# Fitting a minibinder to a GNAT family N-acetyltransferase

An exposed β-strand edge poses two chemical problems at once: its backbone needs hydrogen-bond partners, while its side chains, some greasy and some charged, need suitable neighbours. The site on this GNAT family N-acetyltransferase from Bacillota combined such an edge with a flexible-looking loop and a helix face.

Target sequence: MKGVDLLRLFIERTNPKDAEKLWKIQRRAFLDDFKKYQDPMNPYNETLERLKEKIHDFIYYTIYIDELIIGGADIRKKSQTHYRLNRIYIDPTYQNKGYGFNAIKFIEESLPNASIWDLDTPHLSFSNQHLYEKLGYKKVGEHKISEKLTLIDYMKKI

Starting 64-residue binder: MKEEVKKELKEKMKKASKRRKKMYKKAIEKADKLPDSEIKAPPTIVFIYNAETGEVIVNLFFKT

All structures and binding effects here were computed, and none was measured.

The binder's first strand paired with the target backbone at Leu7, Leu9 and Ile11. Its first helix covered target Val4 and Leu6, its second helix met target Phe10 and Glu12, and its second strand lay against target Phe106. Each candidate was built on, and compared with, the best design so far, called the incumbent. Residues are the binder's unless assigned to the target.

## E8Q+V46Y

The predicted binding call for E8Q+V46Y was no appreciable change. Gln8 added a hydrogen bond to the backbone of target Val4, and the longer Tyr46 reached target Asn102 with another. However, Tyr49 lost its backbone pairing with target Ile11, which may have offset those additions. Neither mutation was kept.

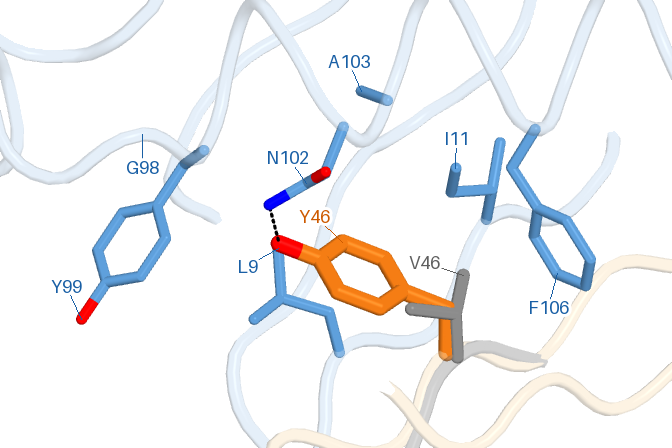
V46Y near target Leu9, Asn102 and Phe106, with the old side chain gray, the new one orange and target residues blue. In every panel, a dashed line is a polar contact in that particular model; the text counts only contacts that most of the models share.

## N50A+E52D

Binding was modelled for N50A+E52D, and the result was near parity with the incumbent. Ala50 could not make asparagine's hydrogen bond to the backbone of target Ser110. The shorter Asp52 still bonded to target Tyr83 but lost the salt bridge to target Lys77. These polar links seemed dispensable, though the incumbent stayed.

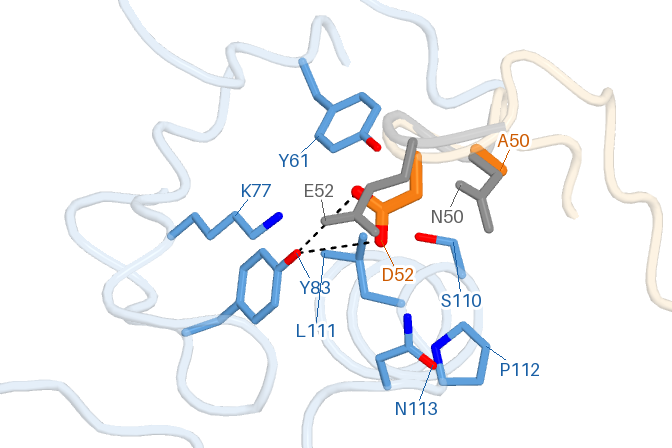
N50A and E52D near target Lys77, Tyr83 and Ser110.

## R20A+N50D

With R20A+N50D, the predicted interaction was undermined, and no reliable pose emerged. Arg20, in the second helix, had rested on target Phe10, formed salt bridges with target Glu12 and Glu67, and bonded to the backbone of target Asp66. Alanine can replace little of that, although Asp50 may also have contributed. Both were discarded.

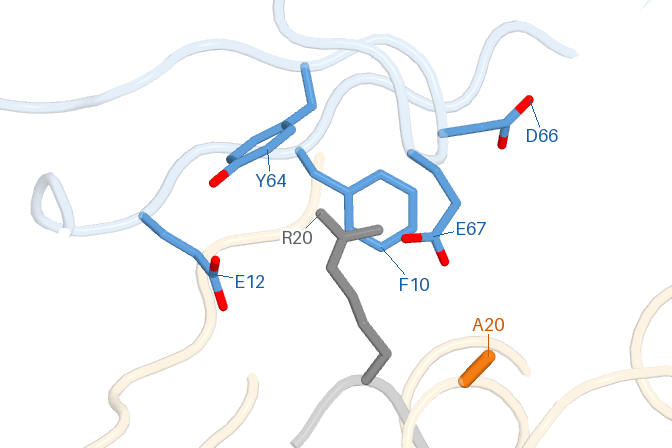
R20A near target Phe10, Glu12, Asp66 and Glu67.

## K12Q+A51P

For K12Q+A51P, the computed verdict was a gain. Lys12 had placed a positive charge beside target Arg8, and neutral glutamine kept the contact while presumably relieving repulsion. In the loop after the first strand, Pro51 lay against target Tyr61, whereas alanine had touched target Ile59. Either change could have helped, and this candidate became the incumbent.

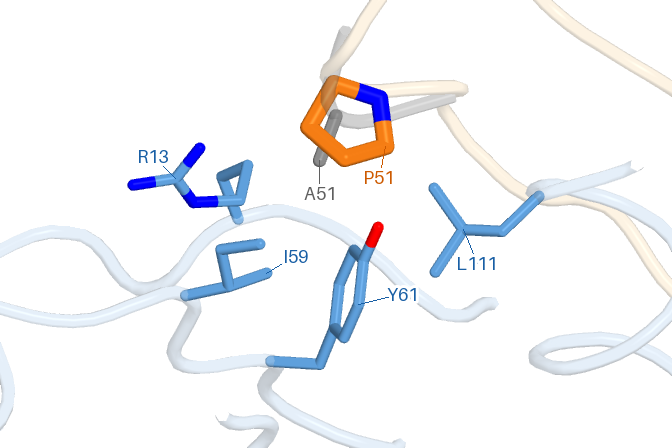
A51P near target Arg13, Ile59 and Tyr61.

## L9F+E52I

The L9F+E52I variant was predicted to bind less well than the incumbent. Leu9 had packed against target Leu6, and Glu52 had paired with target Lys77. Added bulk in the helix or lost charge in the loop might have been responsible, but without a trustworthy pose the contacts could not say. Neither was retained.

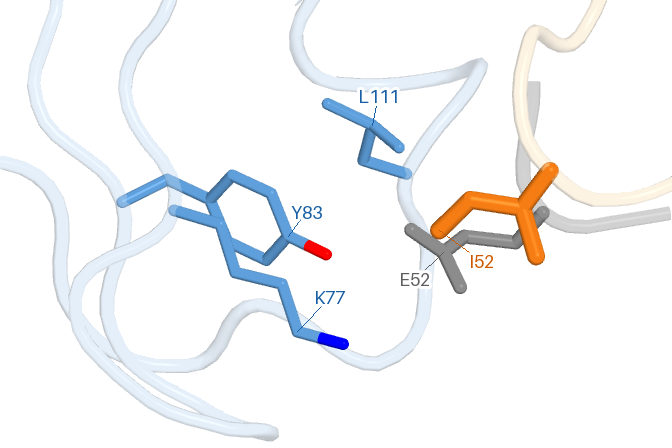
E52I near target Lys77, Tyr83 and Leu111.

## E8A+I45L

E8A+I45L weakened the modelled interaction and was dropped. Ala8 no longer reached target Val4, and Val5 slipped off target Leu6. Leu45 preserved the strand pairing and added contact with target Arg8. Thinner coverage of the target loop was one possible cause; another was that leucine favors β-strands less than isoleucine does.

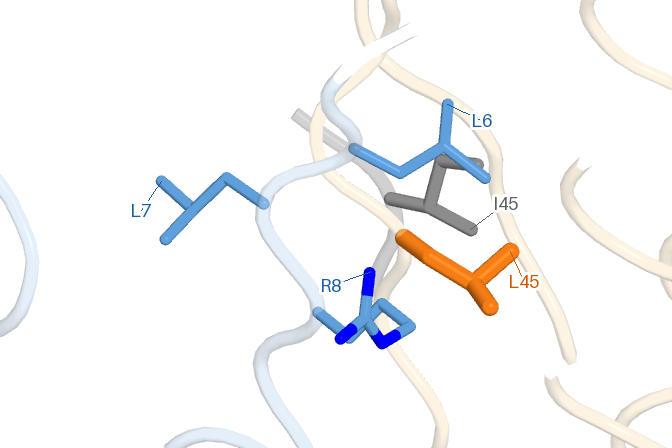
I45L near target Leu6, Leu7 and Arg8.

## P42K+N59D

The prediction for P42K+N59D was a loss, so the incumbent stood. Asn59, on the second strand, had hydrogen-bonded to target Glu109; aspartate instead set two negative charges close together, probably at a cost. Meanwhile, Lys42 gave up proline's contact with target Val4 and only grazed target Asp5, and Met1 and Glu4 also left that valine.

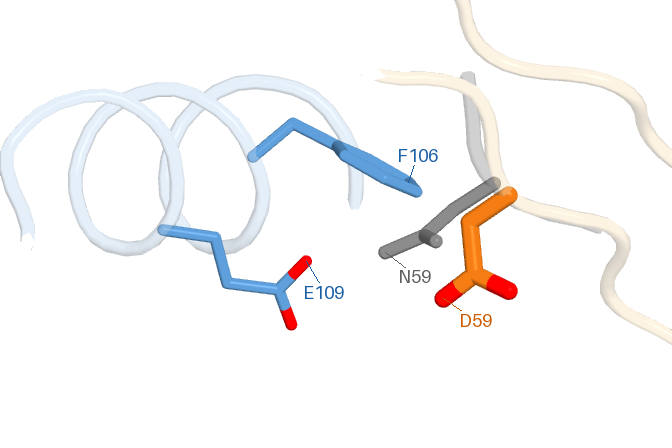
N59D near target Phe106 and Glu109.

## R20V+F47M

Modelling R20V+F47M gave a large loss relative to the incumbent, with no dependable pose. Phe47 had sat in the paired strand against target Phe10. Valine at position 20 lacked the reach and charge to engage the target's acidic patch. This second setback without Arg20 cast suspicion on its removal, and the pair was rejected.

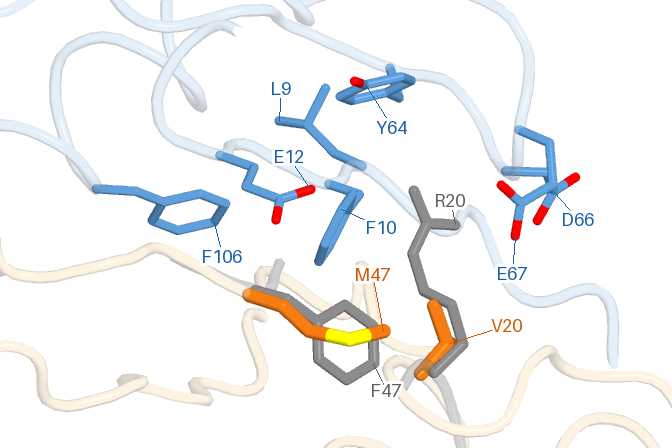
R20V and F47M near target Phe10, Glu12 and Glu67.

## I57M+F61Y

Through I57M+F61Y, the predicted interaction was reinforced, and both mutations were carried forward. Met57 covered target Phe106 and Ser110, as isoleucine had. Tyr61 kept the ring's contacts with target Lys105 and Phe106, reached target Asn102, and hydrogen-bonded to target Glu109. Tyrosine plausibly suited a helix face where a greasy patch bordered polar groups.

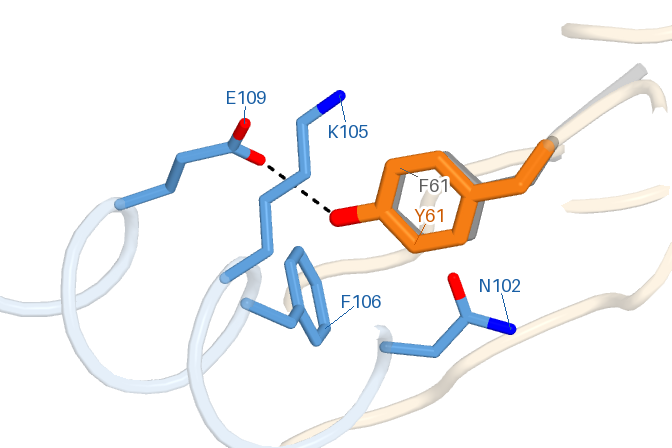
F61Y near target Asn102, Lys105, Phe106 and Glu109.

## F47W+Y61F

The computed call on F47W+Y61F was a loss, and neither was adopted. Trp47 made the same contacts as phenylalanine despite its larger ring. Returning to Phe61 removed the bond to target Glu109 and the contact with target Asn102. That supported a role for the hydroxyl, although tryptophan could have carried its own penalty.

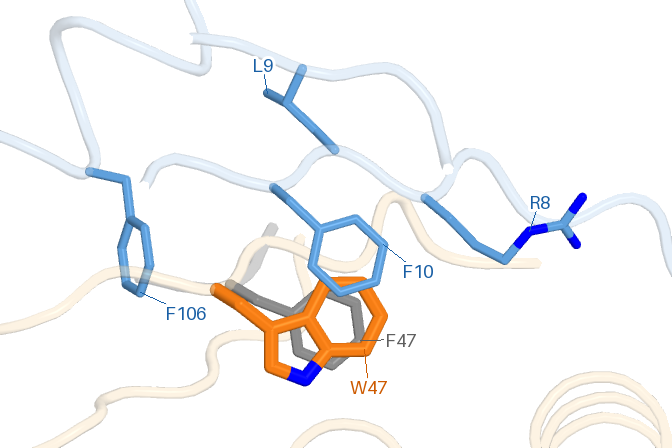
F47W near target Arg8, Leu9 and Phe10.

## E4D+E52I

When E4D+E52I was examined, predicted binding fell below the incumbent's. Asp4 still touched target Val4, and Ile52 settled against target Leu111, where glutamate now had no consistent partner. The contacts did not explain the decline. Both were set aside.

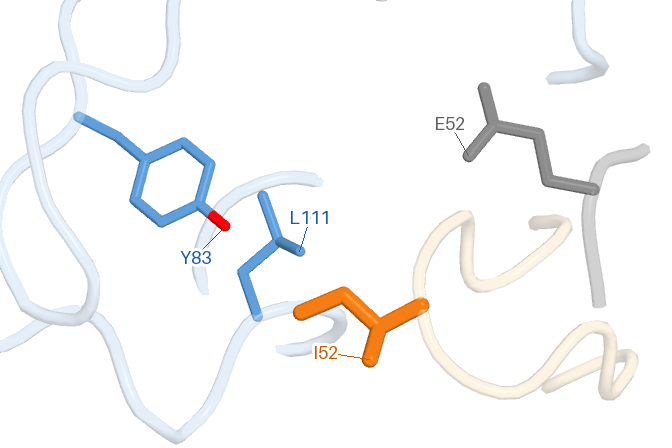
E52I near target Tyr83 and Leu111, with the old binder laid onto the new pose.

## I48M+V58A

I48M+V58A strengthened the modelled interaction and gave a new incumbent. Met48 occupied isoleucine's largely hydrophobic niche among target Ile11, Tyr61, Phe106, Ile107 and Ser110, while Ala58, like valine, only brushed target Phe106. Elsewhere, Thr44 gained contact with target Leu9, and Phe47 with target Arg8. The flexible methionine or smaller alanine may have let the strands seat better.

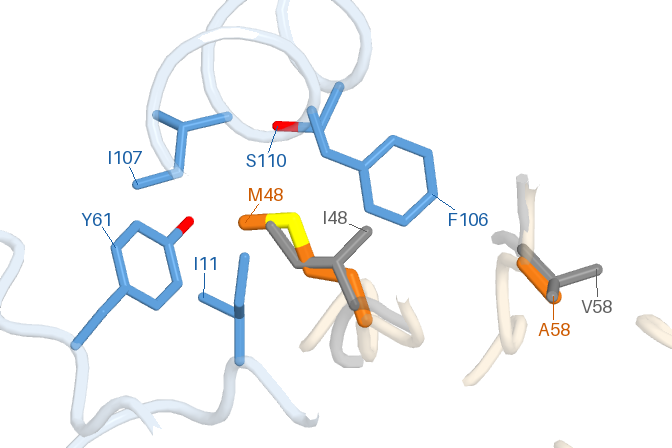
I48M and V58A near target Ile11, Tyr61 and Phe106.

## R20K+T44L

For R20K+T44L, the predicted outcome was a loss. Lys20 retained target Phe10 and Glu67 but let go of target Glu12 and the Asp66 backbone. Leu44 reached farther than threonine, to target Tyr99 and Asn102. Charge alone seemed insufficient at position 20, where arginine's broad guanidinium could serve several partners, though Leu44 was not cleared of blame. The incumbent remained.

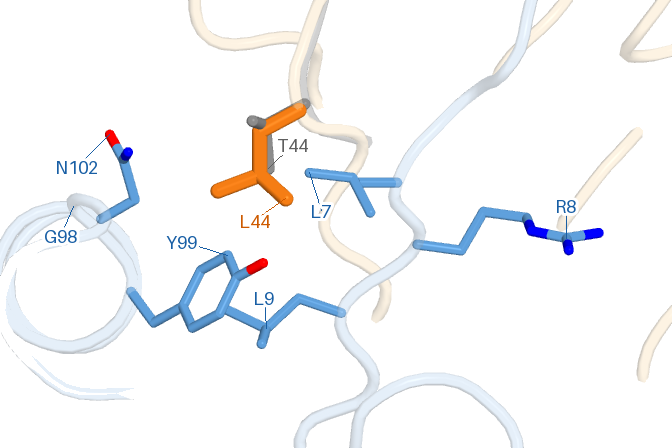
T44L near target Leu7, Leu9, Tyr99 and Asn102.

## I45V+F47M

Computed binding for I45V+F47M showed a large gain over the incumbent, and both were kept. The backbone pairing survived at both positions. Met47 still lay on target Phe10 but no longer touched target Arg8, and Met48 lost target Ile107 and Ser110.

These contacts did not account for the gain, though slimmer side chains may have eased the fit between strands. Since Met47 was accommodated here, R20V became the likelier cause of the earlier loss with R20V+F47M.

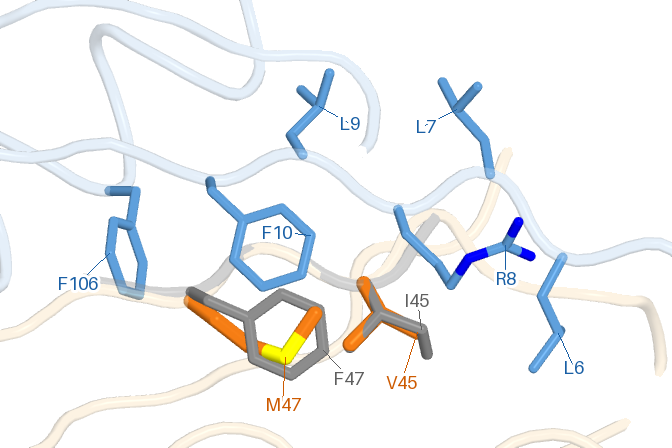
I45V and F47M near target Leu7, Arg8, Leu9 and Phe10.

## P43D+T64V

With P43D+T64V, the predicted interaction suffered, and the pair was discarded. At the start of the first strand, Asp43 traded proline's packing on target Leu6 for a backbone bond to target Leu7. Terminal Val64 found target Lys134, whereas threonine had no stable contact. As with Lys42, Met1 and Glu4 left target Val4, suggesting that the prolines helped position the first helix.

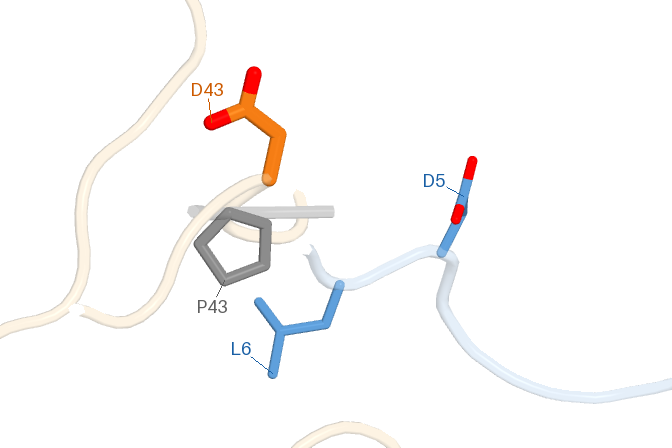
P43D near target Asp5 and Leu6.

## E8S+E52D

The predicted call for E8S+E52D was essentially no change, leaving the incumbent in place. Ser8 exchanged packing on target Val4 for a bond to its backbone. Asp52 formed a salt bridge with target Arg13, where glutamate had only skimmed target Ile59 and Leu111. Hydrogen bonds lost from Tyr24 and Asn50 may have cancelled any benefit.

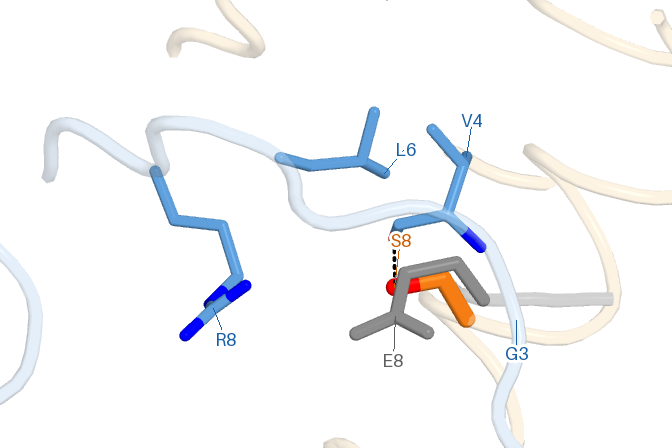
E8S near target Val4, Leu6 and Arg8.

## The resulting design

The best design carried K12Q+I45V+F47M+I48M+A51P+I57M+V58A+F61Y. It was predicted to bind far better than the start, with a confidently modelled interface.

Final binder: MKEEVKKELKEQMKKASKRRKKMYKKAIEKADKLPDSEIKAPPTVVMMYNPETGEVMANLYFKT

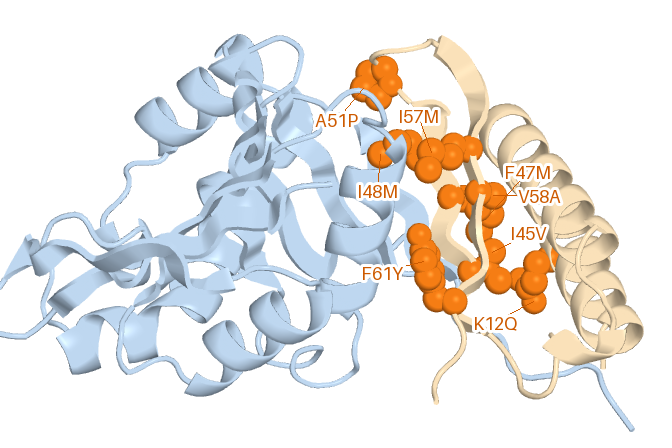
The whole final complex, with the target pale blue, the binder pale orange and side chains that differ from the start as orange spheres.

## What the predictions favored

Because mutations came in pairs, individual preferences remained inferences. The predictions favored a strand paired with target Leu7, Leu9 and Ile11, carrying modest or flexible hydrophobic side chains: Val45, Val46, Met47 and Met48. Around target Phe106 they favored Met57, a neutral hydrogen-bond donor at 59, and Tyr61 reaching target Glu109. They also favored Arg20 at the acidic patch, neutral Gln12 beside target Arg8, Pro51 against target Tyr61, and Pro42 and Pro43 helping the first helix cover target Val4 and Leu6.

The changes to avoid, on this evidence, were replacing Arg20, placing like charges beside target Arg8 or Glu109, swapping either of those two adjacent prolines for a charged residue, and putting isoleucine at 52. Positions 8 and 52 tolerated some polar alternatives, but extra contacts alone did not reliably improve predicted binding.